Researcher: The target is a YbaB/EbfC DNA-binding family protein from Gordonia jinhuaensis: MLSTNSTAVAEFQRKSAQAQAALEKVRGRGTAGNGATSAMVDAGGRLRDLTFAPTAAKWGDRIPALVLKASRAAEQDAIAQVQKITKPLTDDPRLRQTLAETKSLLSAEEPGKRRPRPKAEESEDAYFRNFSPHDPR

The starting design is a 92-residue minibinder: SIEVMMKFLEAVEEFIGADPKDAGKPEDEMVALLEKMNVPELEAVRVVVFKKYGGEKHALKKFRAVVTLTLIQIVLDIKRAEERKRKGLPPQ

The predicted pose of the binder on its target:
Amino acid sequence: MLSTNSTAVAEFQRKSAQAQAALEKVRGRGTAGNGATSAMVDAGGRLRDLTFAPTAAKWGDRIPALVLKASRAAEQDAIAQVQKITKPLTDDPRLRQTLAETKSLLSAEEPGKRRPRPKAEESEDAYFRNFSPHDPR
Amino acid sequence: SIEVMMKFLEAVEEFIGADPKDAGKPEDEMVALLEKMNVPELEAVRVVVFKKYGGEKHALKKFRAVVTLTLIQIVLDIKRAEERKRKGLPPQ
Repeated sequence: MLSTNSTAVAEFQRKSAQAQAALEKVRGRGTAGNGATSAMVDAGGRLRDLTFAPTAAKWGDRIPALVLKASRAAEQDAIAQVQKITKPLTDDPRLRQTLAETKSLLSAEEPGKRRPRPKAEESEDAYFRNFSPHDPR
Repeated sequence: SIEVMMKFLEAVEEFIGADPKDAGKPEDEMVALLEKMNVPELEAVRVVVFKKYGGEKHALKKFRAVVTLTLIQIVLDIKRAEERKRKGLPPQ
């Protein structure tokens, strides 16, 4: 067992375990149609509950739009909770260091190589350049 | 070795996809495997993880990639310091 790794690694794993336990409890909630539809999602954005009040009947053909609106609101609520829980780890300066070193290395691996870059591909590269655990939209 | 690096990447994939209650076991396995790697191996798996998971769109899976990359960096910093000490170089 390499004891010299254990203090810094153990402290970070403790923070990770605390965040993982809190993330299991995340429930994002959203409503639409003045409470006619209510949705609940987990930390991963998976729909866990969907309910309708009696007033939902008056919405008729608009119910699918209400479900999507409630679901999106629930996802936004869950994302906000995830961001709050994970912020201490995503603010770790060692993450910034590893991202900078890796991006520098990848630039050096492909010197002089050129290719067209569609805007979607550039957006994906921007995520890596400004890596965040959450997509702000 | 290549075998250790491959097992590490398998543990990372399990960790990235785990429910929060199940994340501890693959994370512990990742740490154990990182401790067996030298500096070049750690640098290599860091690139693989960055390329494979850096575009992840789900907030939870993005977070798992952050944890993984940070763990690699912690171990890498320790191993670099050990090499400098072994070579008689000043600390960074």

Where does it sit?

Modeller: On a mostly helical site, where target Phe12, Leu23 and Leu106 offer hydrophobic surface beside polar Gln13, Gln20 and Glu101. Every structure and outcome here is computed, and no affinity is measured.

Researcher: Edits are to the binder, and each variant builds on the current lead, initially the starting design. Does Pro20Arg/Arg46His gain or lose affinity?

Modeller: It loses predicted affinity. In helix 2, Arg20 gives up proline's packing on target Leu23. In helix 3, His46 lacks arginine's salt bridge to target Glu101. Either could matter.

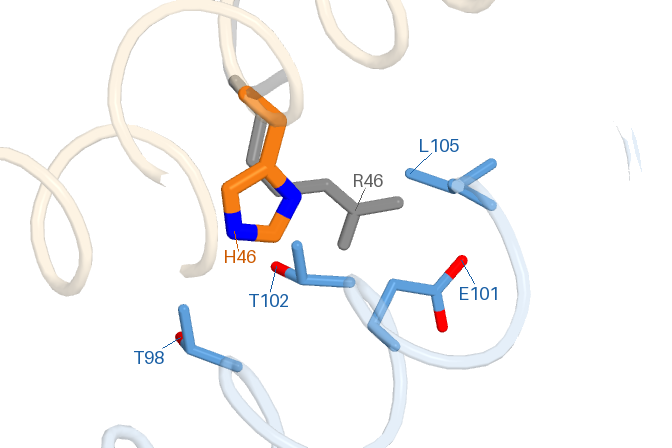
Arg46His near target Glu101 and Thr102, with the old side chain gray, the new orange and the target blue. These views use one predicted model apiece and draw its polar contacts as dashes; a bond that most other predictions lack is treated as absent in the text.

Researcher: How would Asp19Glu/Ile78Glu change engagement?

Modeller: It strengthens modelled engagement and becomes the current lead. Glu19, in a loop, keeps the salt bridge to target Arg46, despite nearing target Asp42. In helix 4, Glu78 trades packing on target Asn5 for a hydrogen bond to Ser6, plausibly suiting this polar patch.

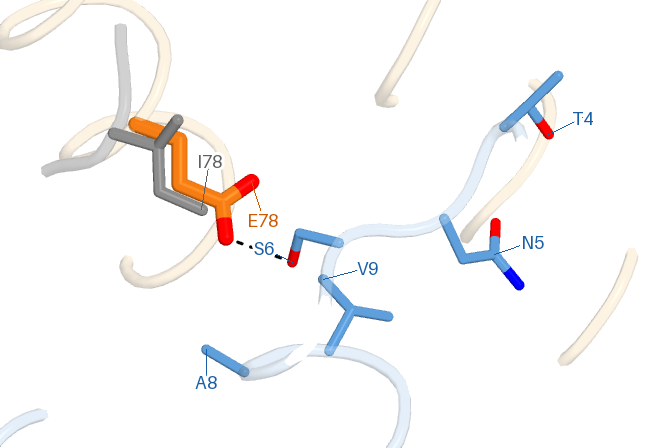
Ile78Glu near target Asn5 and Ser6.

Researcher: Does Glu27Gln/Arg46Ala hold on more tightly?

Modeller: Seemingly not; its predicted grip loosens greatly. Gln27 in helix 2 hydrogen-bonds to target Ser16 but no longer Gln13. Little Ala46 loses both the salt bridge to target Glu101 and the hydrogen bond to Thr102.

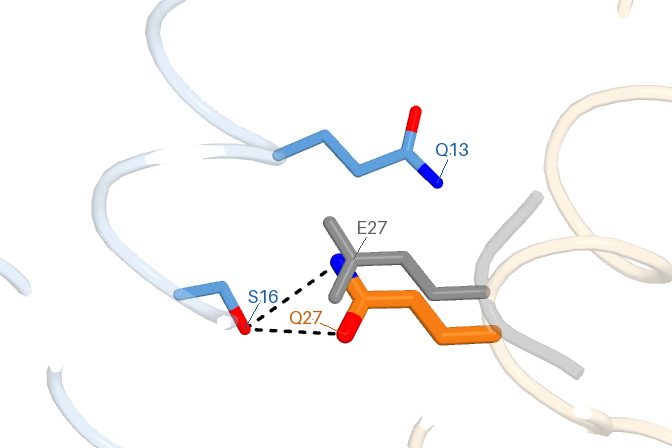
Glu27Gln near target Gln13 and Ser16.

Researcher: Does Arg46Met/Gln73Arg gain or lose affinity?

Modeller: Neither, by prediction, so the current lead stays. Met46 packs against target Thr98 and Glu101, while Arg73 in helix 4 forms a salt bridge to that glutamate, perhaps compensating for the one lost.

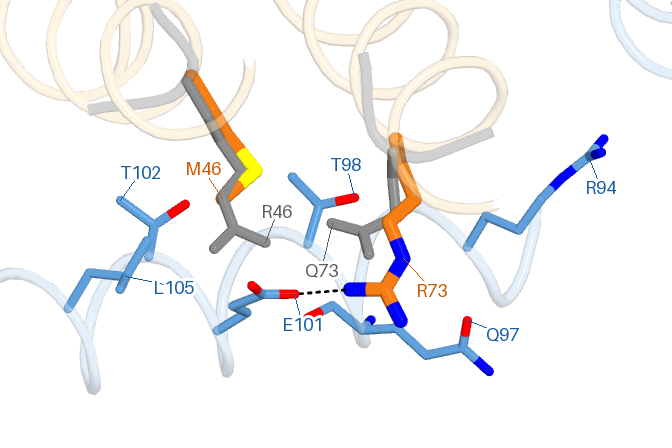
Arg46Met/Gln73Arg near target Thr98 and Glu101.

Researcher: What would Lys51Tyr/Val67Glu do to engagement?

Modeller: Weaken it, in the model. Tyr51 in helix 3 loses lysine's contact with target Leu106. Glu67 in helix 4 adds hydrogen bonds to target Ser16 and Gln20, but puts a charge against hydrophobic Phe12, which may be costly.

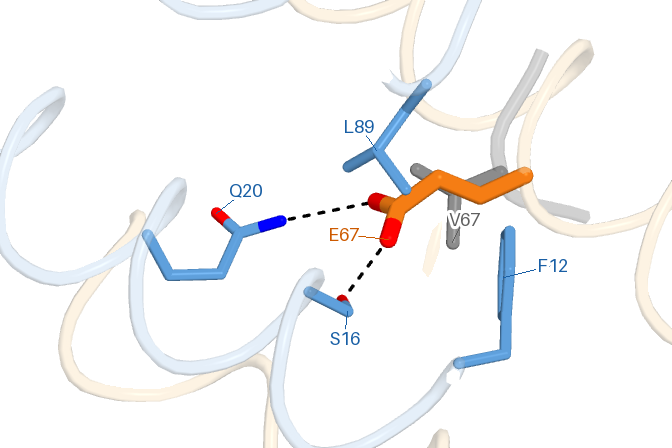
Val67Glu near target Phe12, Ser16 and Gln20.

Researcher: Is Phe50Lys/Lys51Leu a tighter binder?

Modeller: Seemingly not; the computed grip is far looser. In helix 3, Phe50's ring lies against target Leu99 and Leu106. Lysine loses the former and brings charge among leucines, probably a poor match. Leu51 also leaves target Leu106.

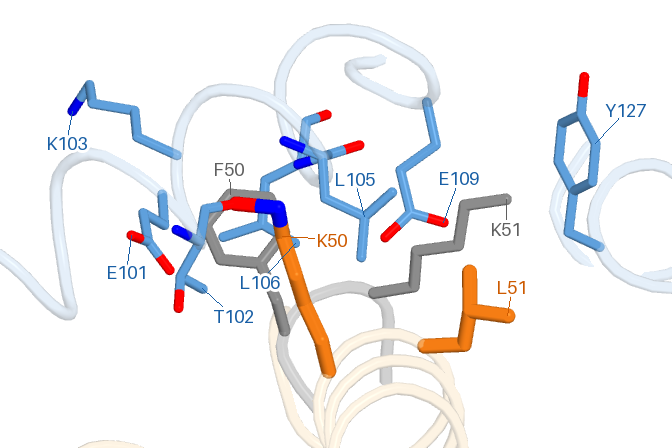
Phe50Lys/Lys51Leu near target Thr102, Leu105 and Leu106.

Researcher: Does affinity rise or fall with Arg46Glu/Thr70Phe?

Modeller: Predicted affinity falls sharply. Glu46 cannot pair with the similarly charged target Glu101. Phe70 in helix 4 reaches beyond target Phe12 to Arg94 and Leu95, but neighbouring binder residues lose contacts, suggesting crowding.

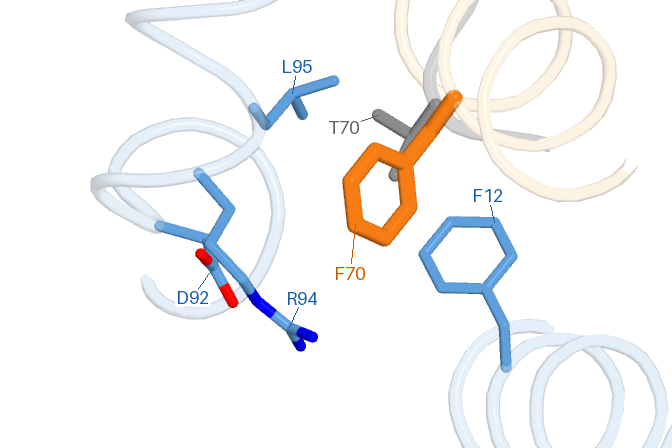
Thr70Phe near target Phe12, Arg94 and Leu95.

Researcher: How would Arg46Phe/Leu69Phe alter engagement?

Modeller: Modelled engagement is essentially unchanged. Phe46 rests on target Thr98, Leu99 and Thr102, and Phe69 in helix 4 turns a glancing contact with target Leu95 into packing. Hydrophobic contact may offset the missing salt bridge.

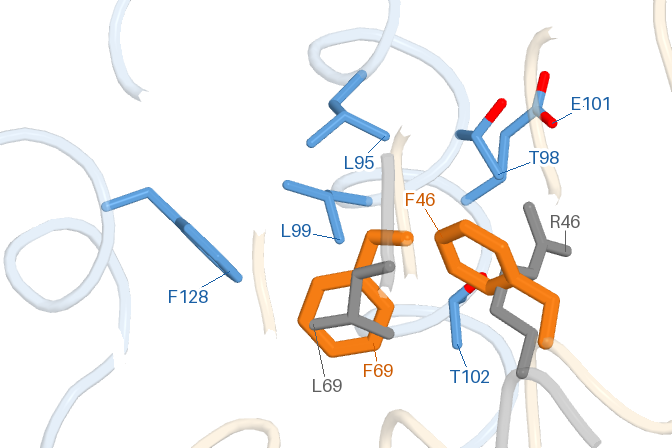
Arg46Phe/Leu69Phe near target Leu95, Thr98 and Leu99.

Researcher: Does Phe15Asn/Thr70Ser hold on more tightly?

Modeller: Seemingly not; its predicted hold weakens greatly. Asn15 in helix 1 loses only a faint contact with target Gln20, and Ser70 still meets target Phe12, though without threonine's methyl. These contacts hardly explain such a drop.

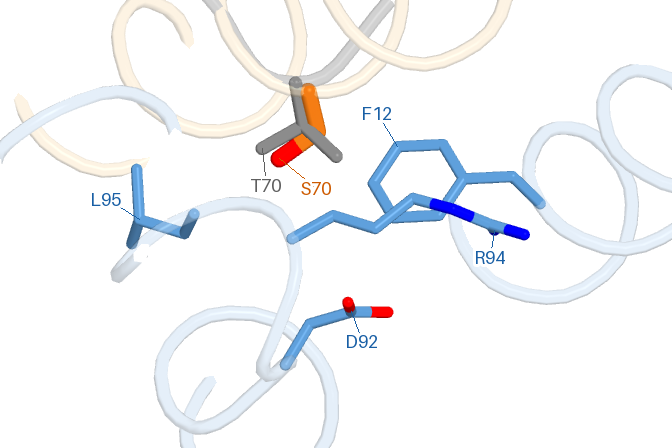
Thr70Ser near target Phe12 and Leu95.

Researcher: Does Ala23Ser/Val67Ala gain or lose affinity?

Modeller: It loses computed affinity. Ser23 in helix 2 replaces packing on target Gln20 with a hydrogen bond. Ala67 still touches target Phe12, but presumably covers the ring less well than valine.

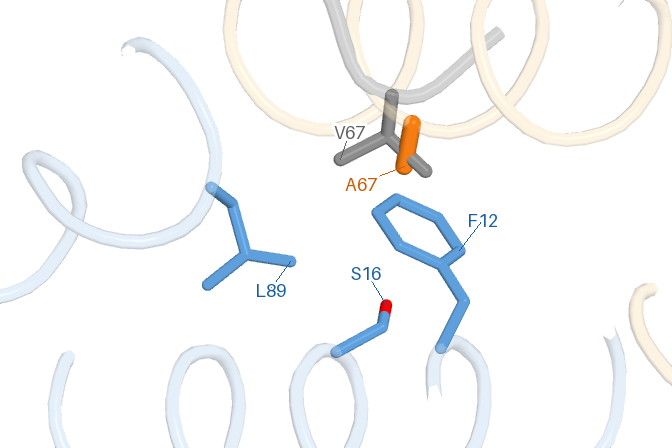
Val67Ala near target Phe12.

Researcher: How would Glu27Val/Phe63Val affect engagement?

Modeller: It weakens predicted engagement. Val27 cannot make glutamate's hydrogen bonds to target Gln13 and Ser16. In helix 4, Val63 keeps target Leu23 and Thr86 but falls short of Ala19 and Leu89, probably underfilling this hydrophobic patch.

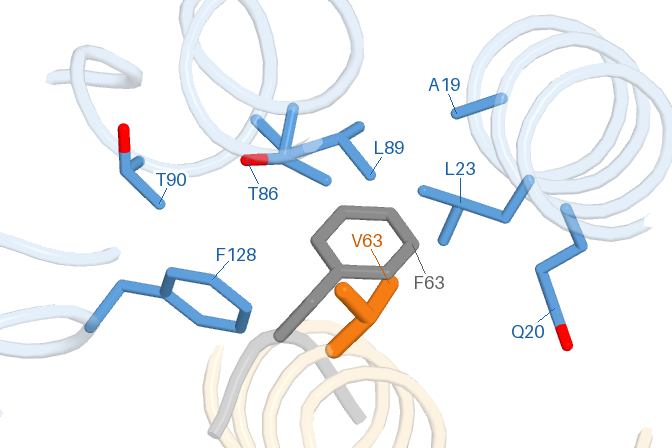
Phe63Val near target Ala19, Leu23 and Leu89.

Researcher: Does Lys51Leu/Phe63Tyr grip more tightly?

Modeller: Seemingly not; the modelled grip loosens. Leu51 only grazes target Leu106. Tyr63 retains most of phenylalanine's packing but loses target Ala19, and its hydroxyl may sit poorly in nonpolar surroundings.

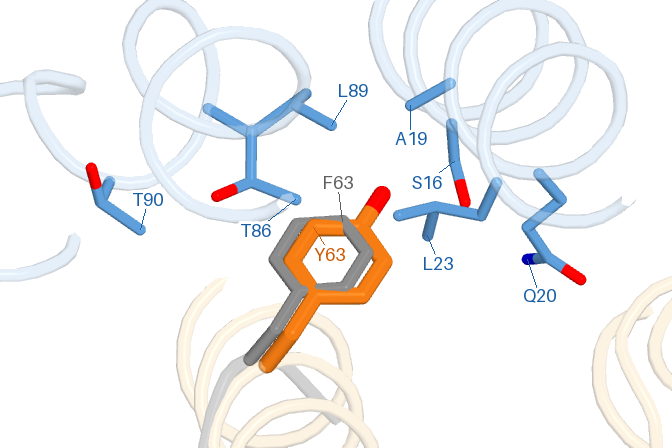
Phe63Tyr near target Ala19, Leu23 and Leu89.

Researcher: Does Glu19Val/Phe50Met raise or lower affinity?

Modeller: It lowers predicted affinity. Val19 forfeits the salt bridge to target Arg46. Met50 keeps target Leu99 and Thr102 but loses Lys103 and Leu106, so hydrophobicity alone may not replace the broad ring.

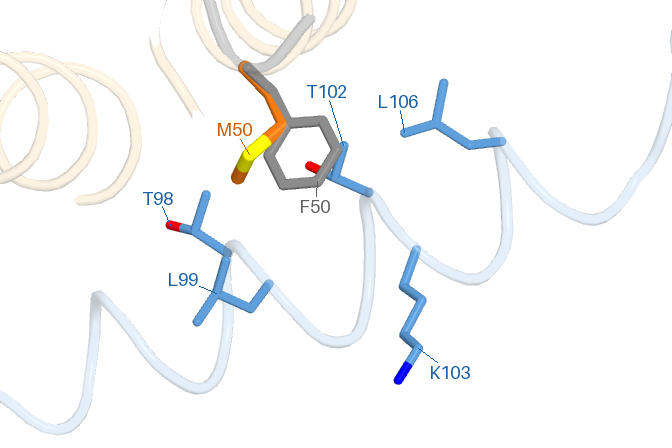
Phe50Met near target Leu99, Thr102 and Leu106.

Researcher: What would Phe50Lys/Ala59Thr do to engagement?

Modeller: Weaken it greatly, in the model. Thr59 in helix 4 adds contact with target Val82, but Lys50 again leaves target Leu99. The binder shifts, and its Arg46 loses target Glu101 and Thr102. Both Lys50 variants fare badly, casting suspicion on that edit.

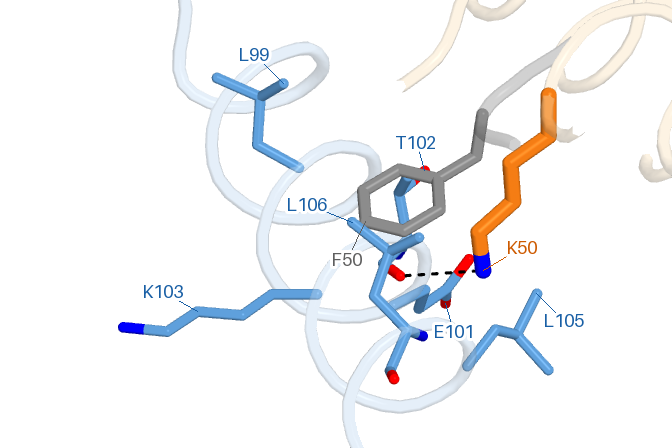
Phe50Lys near target Leu99, Leu105 and Leu106.

Researcher: Does Pro20Tyr/Asp77Lys hold on more tightly?

Modeller: Seemingly not; its predicted grip slackens. Tyr20 keeps target Glu24 but, like arginine earlier, loses Leu23. Lys77 in helix 4 drops aspartate's hydrogen bond to target Gln97.

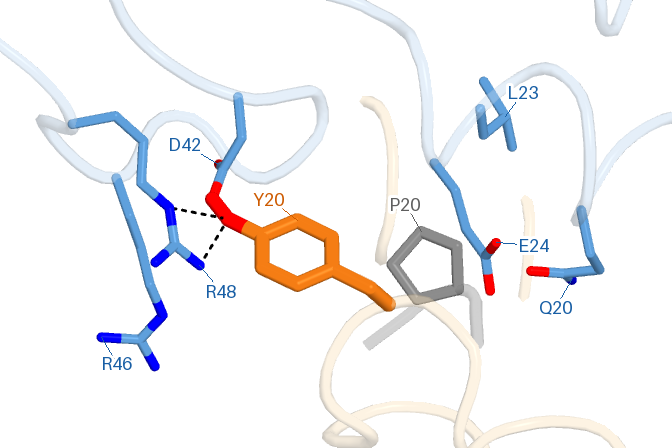
Pro20Tyr near target Leu23 and Glu24.

Researcher: Does His58Asn/Arg64His gain or lose affinity?

Modeller: It gains predicted affinity and becomes the current lead. Asn58, in a loop, preserves the hydrogen bond to target Gly44's backbone, and His64 in helix 4 the one to target Gln20. Binder Ala59 and Leu60 now pack on target Val82 and Ala43, respectively, so the smaller side chains may allow closer seating.

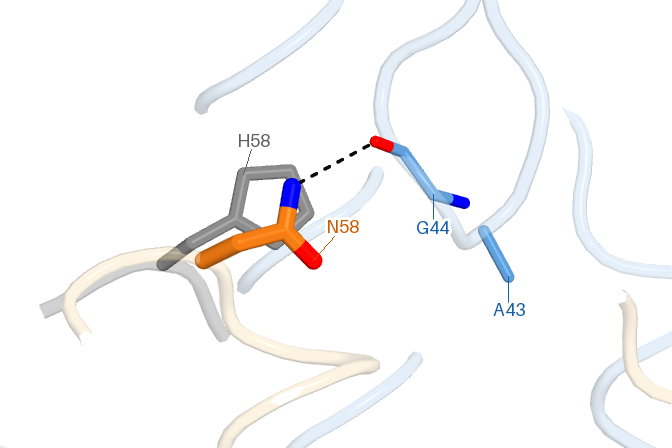
His58Asn near target Ala43 and Gly44.

Researcher: How would Lys21His/Ala65Tyr change engagement?

Modeller: It leaves computed engagement about the same, and is not kept. His21 in helix 2 adds a hydrogen bond to target Glu24, while Tyr65 in helix 4 finds no lasting contact.

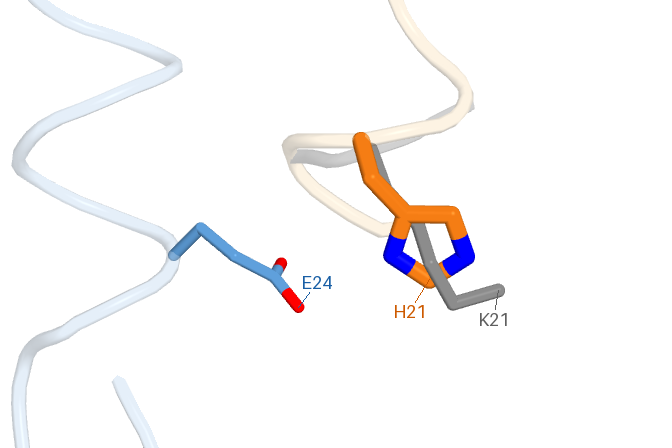
Lys21His near target Glu24.

Researcher: Is Ala32Ser/Gly54Pro a tighter binder?

Modeller: Seemingly not; its predicted grip stays similar. Position 32 in helix 2 stays clear of the target. Pro54, in a loop, meets target Tyr127, but binder Val66 loses target Phe131, perhaps an even trade.

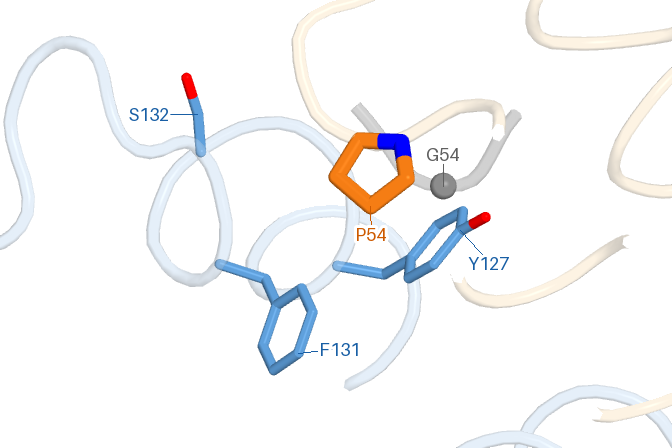
Gly54Pro near target Tyr127 and Phe131.

Researcher: Does Phe15Ser/Val75Phe gain or lose affinity?

Modeller: Neither, by prediction. Phe75 in helix 4 packs on target Val9, which valine only brushes, and Ser15 makes no stable contact. Phe15 looks dispensable, hinting that Thr70Ser drives the earlier drop with Phe15Asn.

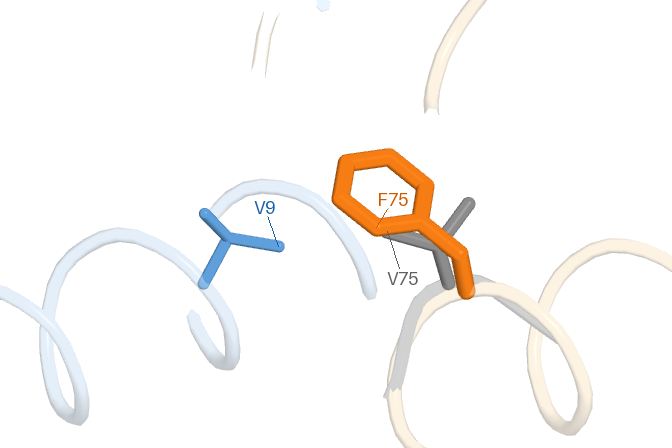
Val75Phe near target Val9.

Researcher: Which design is best overall?

Modeller: Asp19Glu/His58Asn/Arg64His/Ile78Glu, with a confidently modelled interface and far better predicted binding than the start: SIEVMMKFLEAVEEFIGAEPKDAGKPEDEMVALLEKMNVPELEAVRVVVFKKYGGEKNALKKFHAVVTLTLIQIVLDEKRAEERKRKGLPPQ

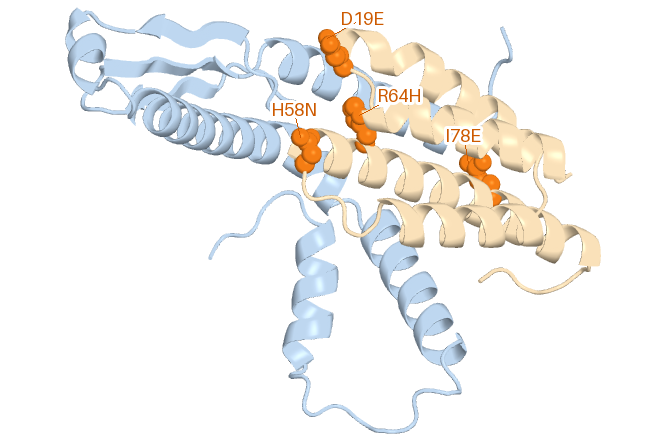
The final complex, with the target pale blue, the binder pale orange and the changed side chains as orange spheres.

Researcher: What does this target want from a binder?

Modeller: The edits come in pairs, so individual roles are inferences. The predictions favor phenylalanine at binder position 50, against target Leu99 and Leu106, and at 63, against target Leu23 and Leu89. Binder Val67 and Thr70 suit target Phe12, and Pro20 suits target Leu23.

Around that packing, they favor polar partners: binder Glu19 for target Arg46, Glu27 for target Gln13 and Ser16, Asn58 for target Gly44, His64 for target Gln20, and Glu78 for target Ser6. Binder position 46 suits arginine facing target Glu101, though methionine or phenylalanine is tolerated alongside a partner edit.

They disfavor charge at binder positions 50 and 67, shrinking 63 or 67, resizing 70, replacing Lys51 with leucine or tyrosine, and alanine, histidine or glutamate at 46.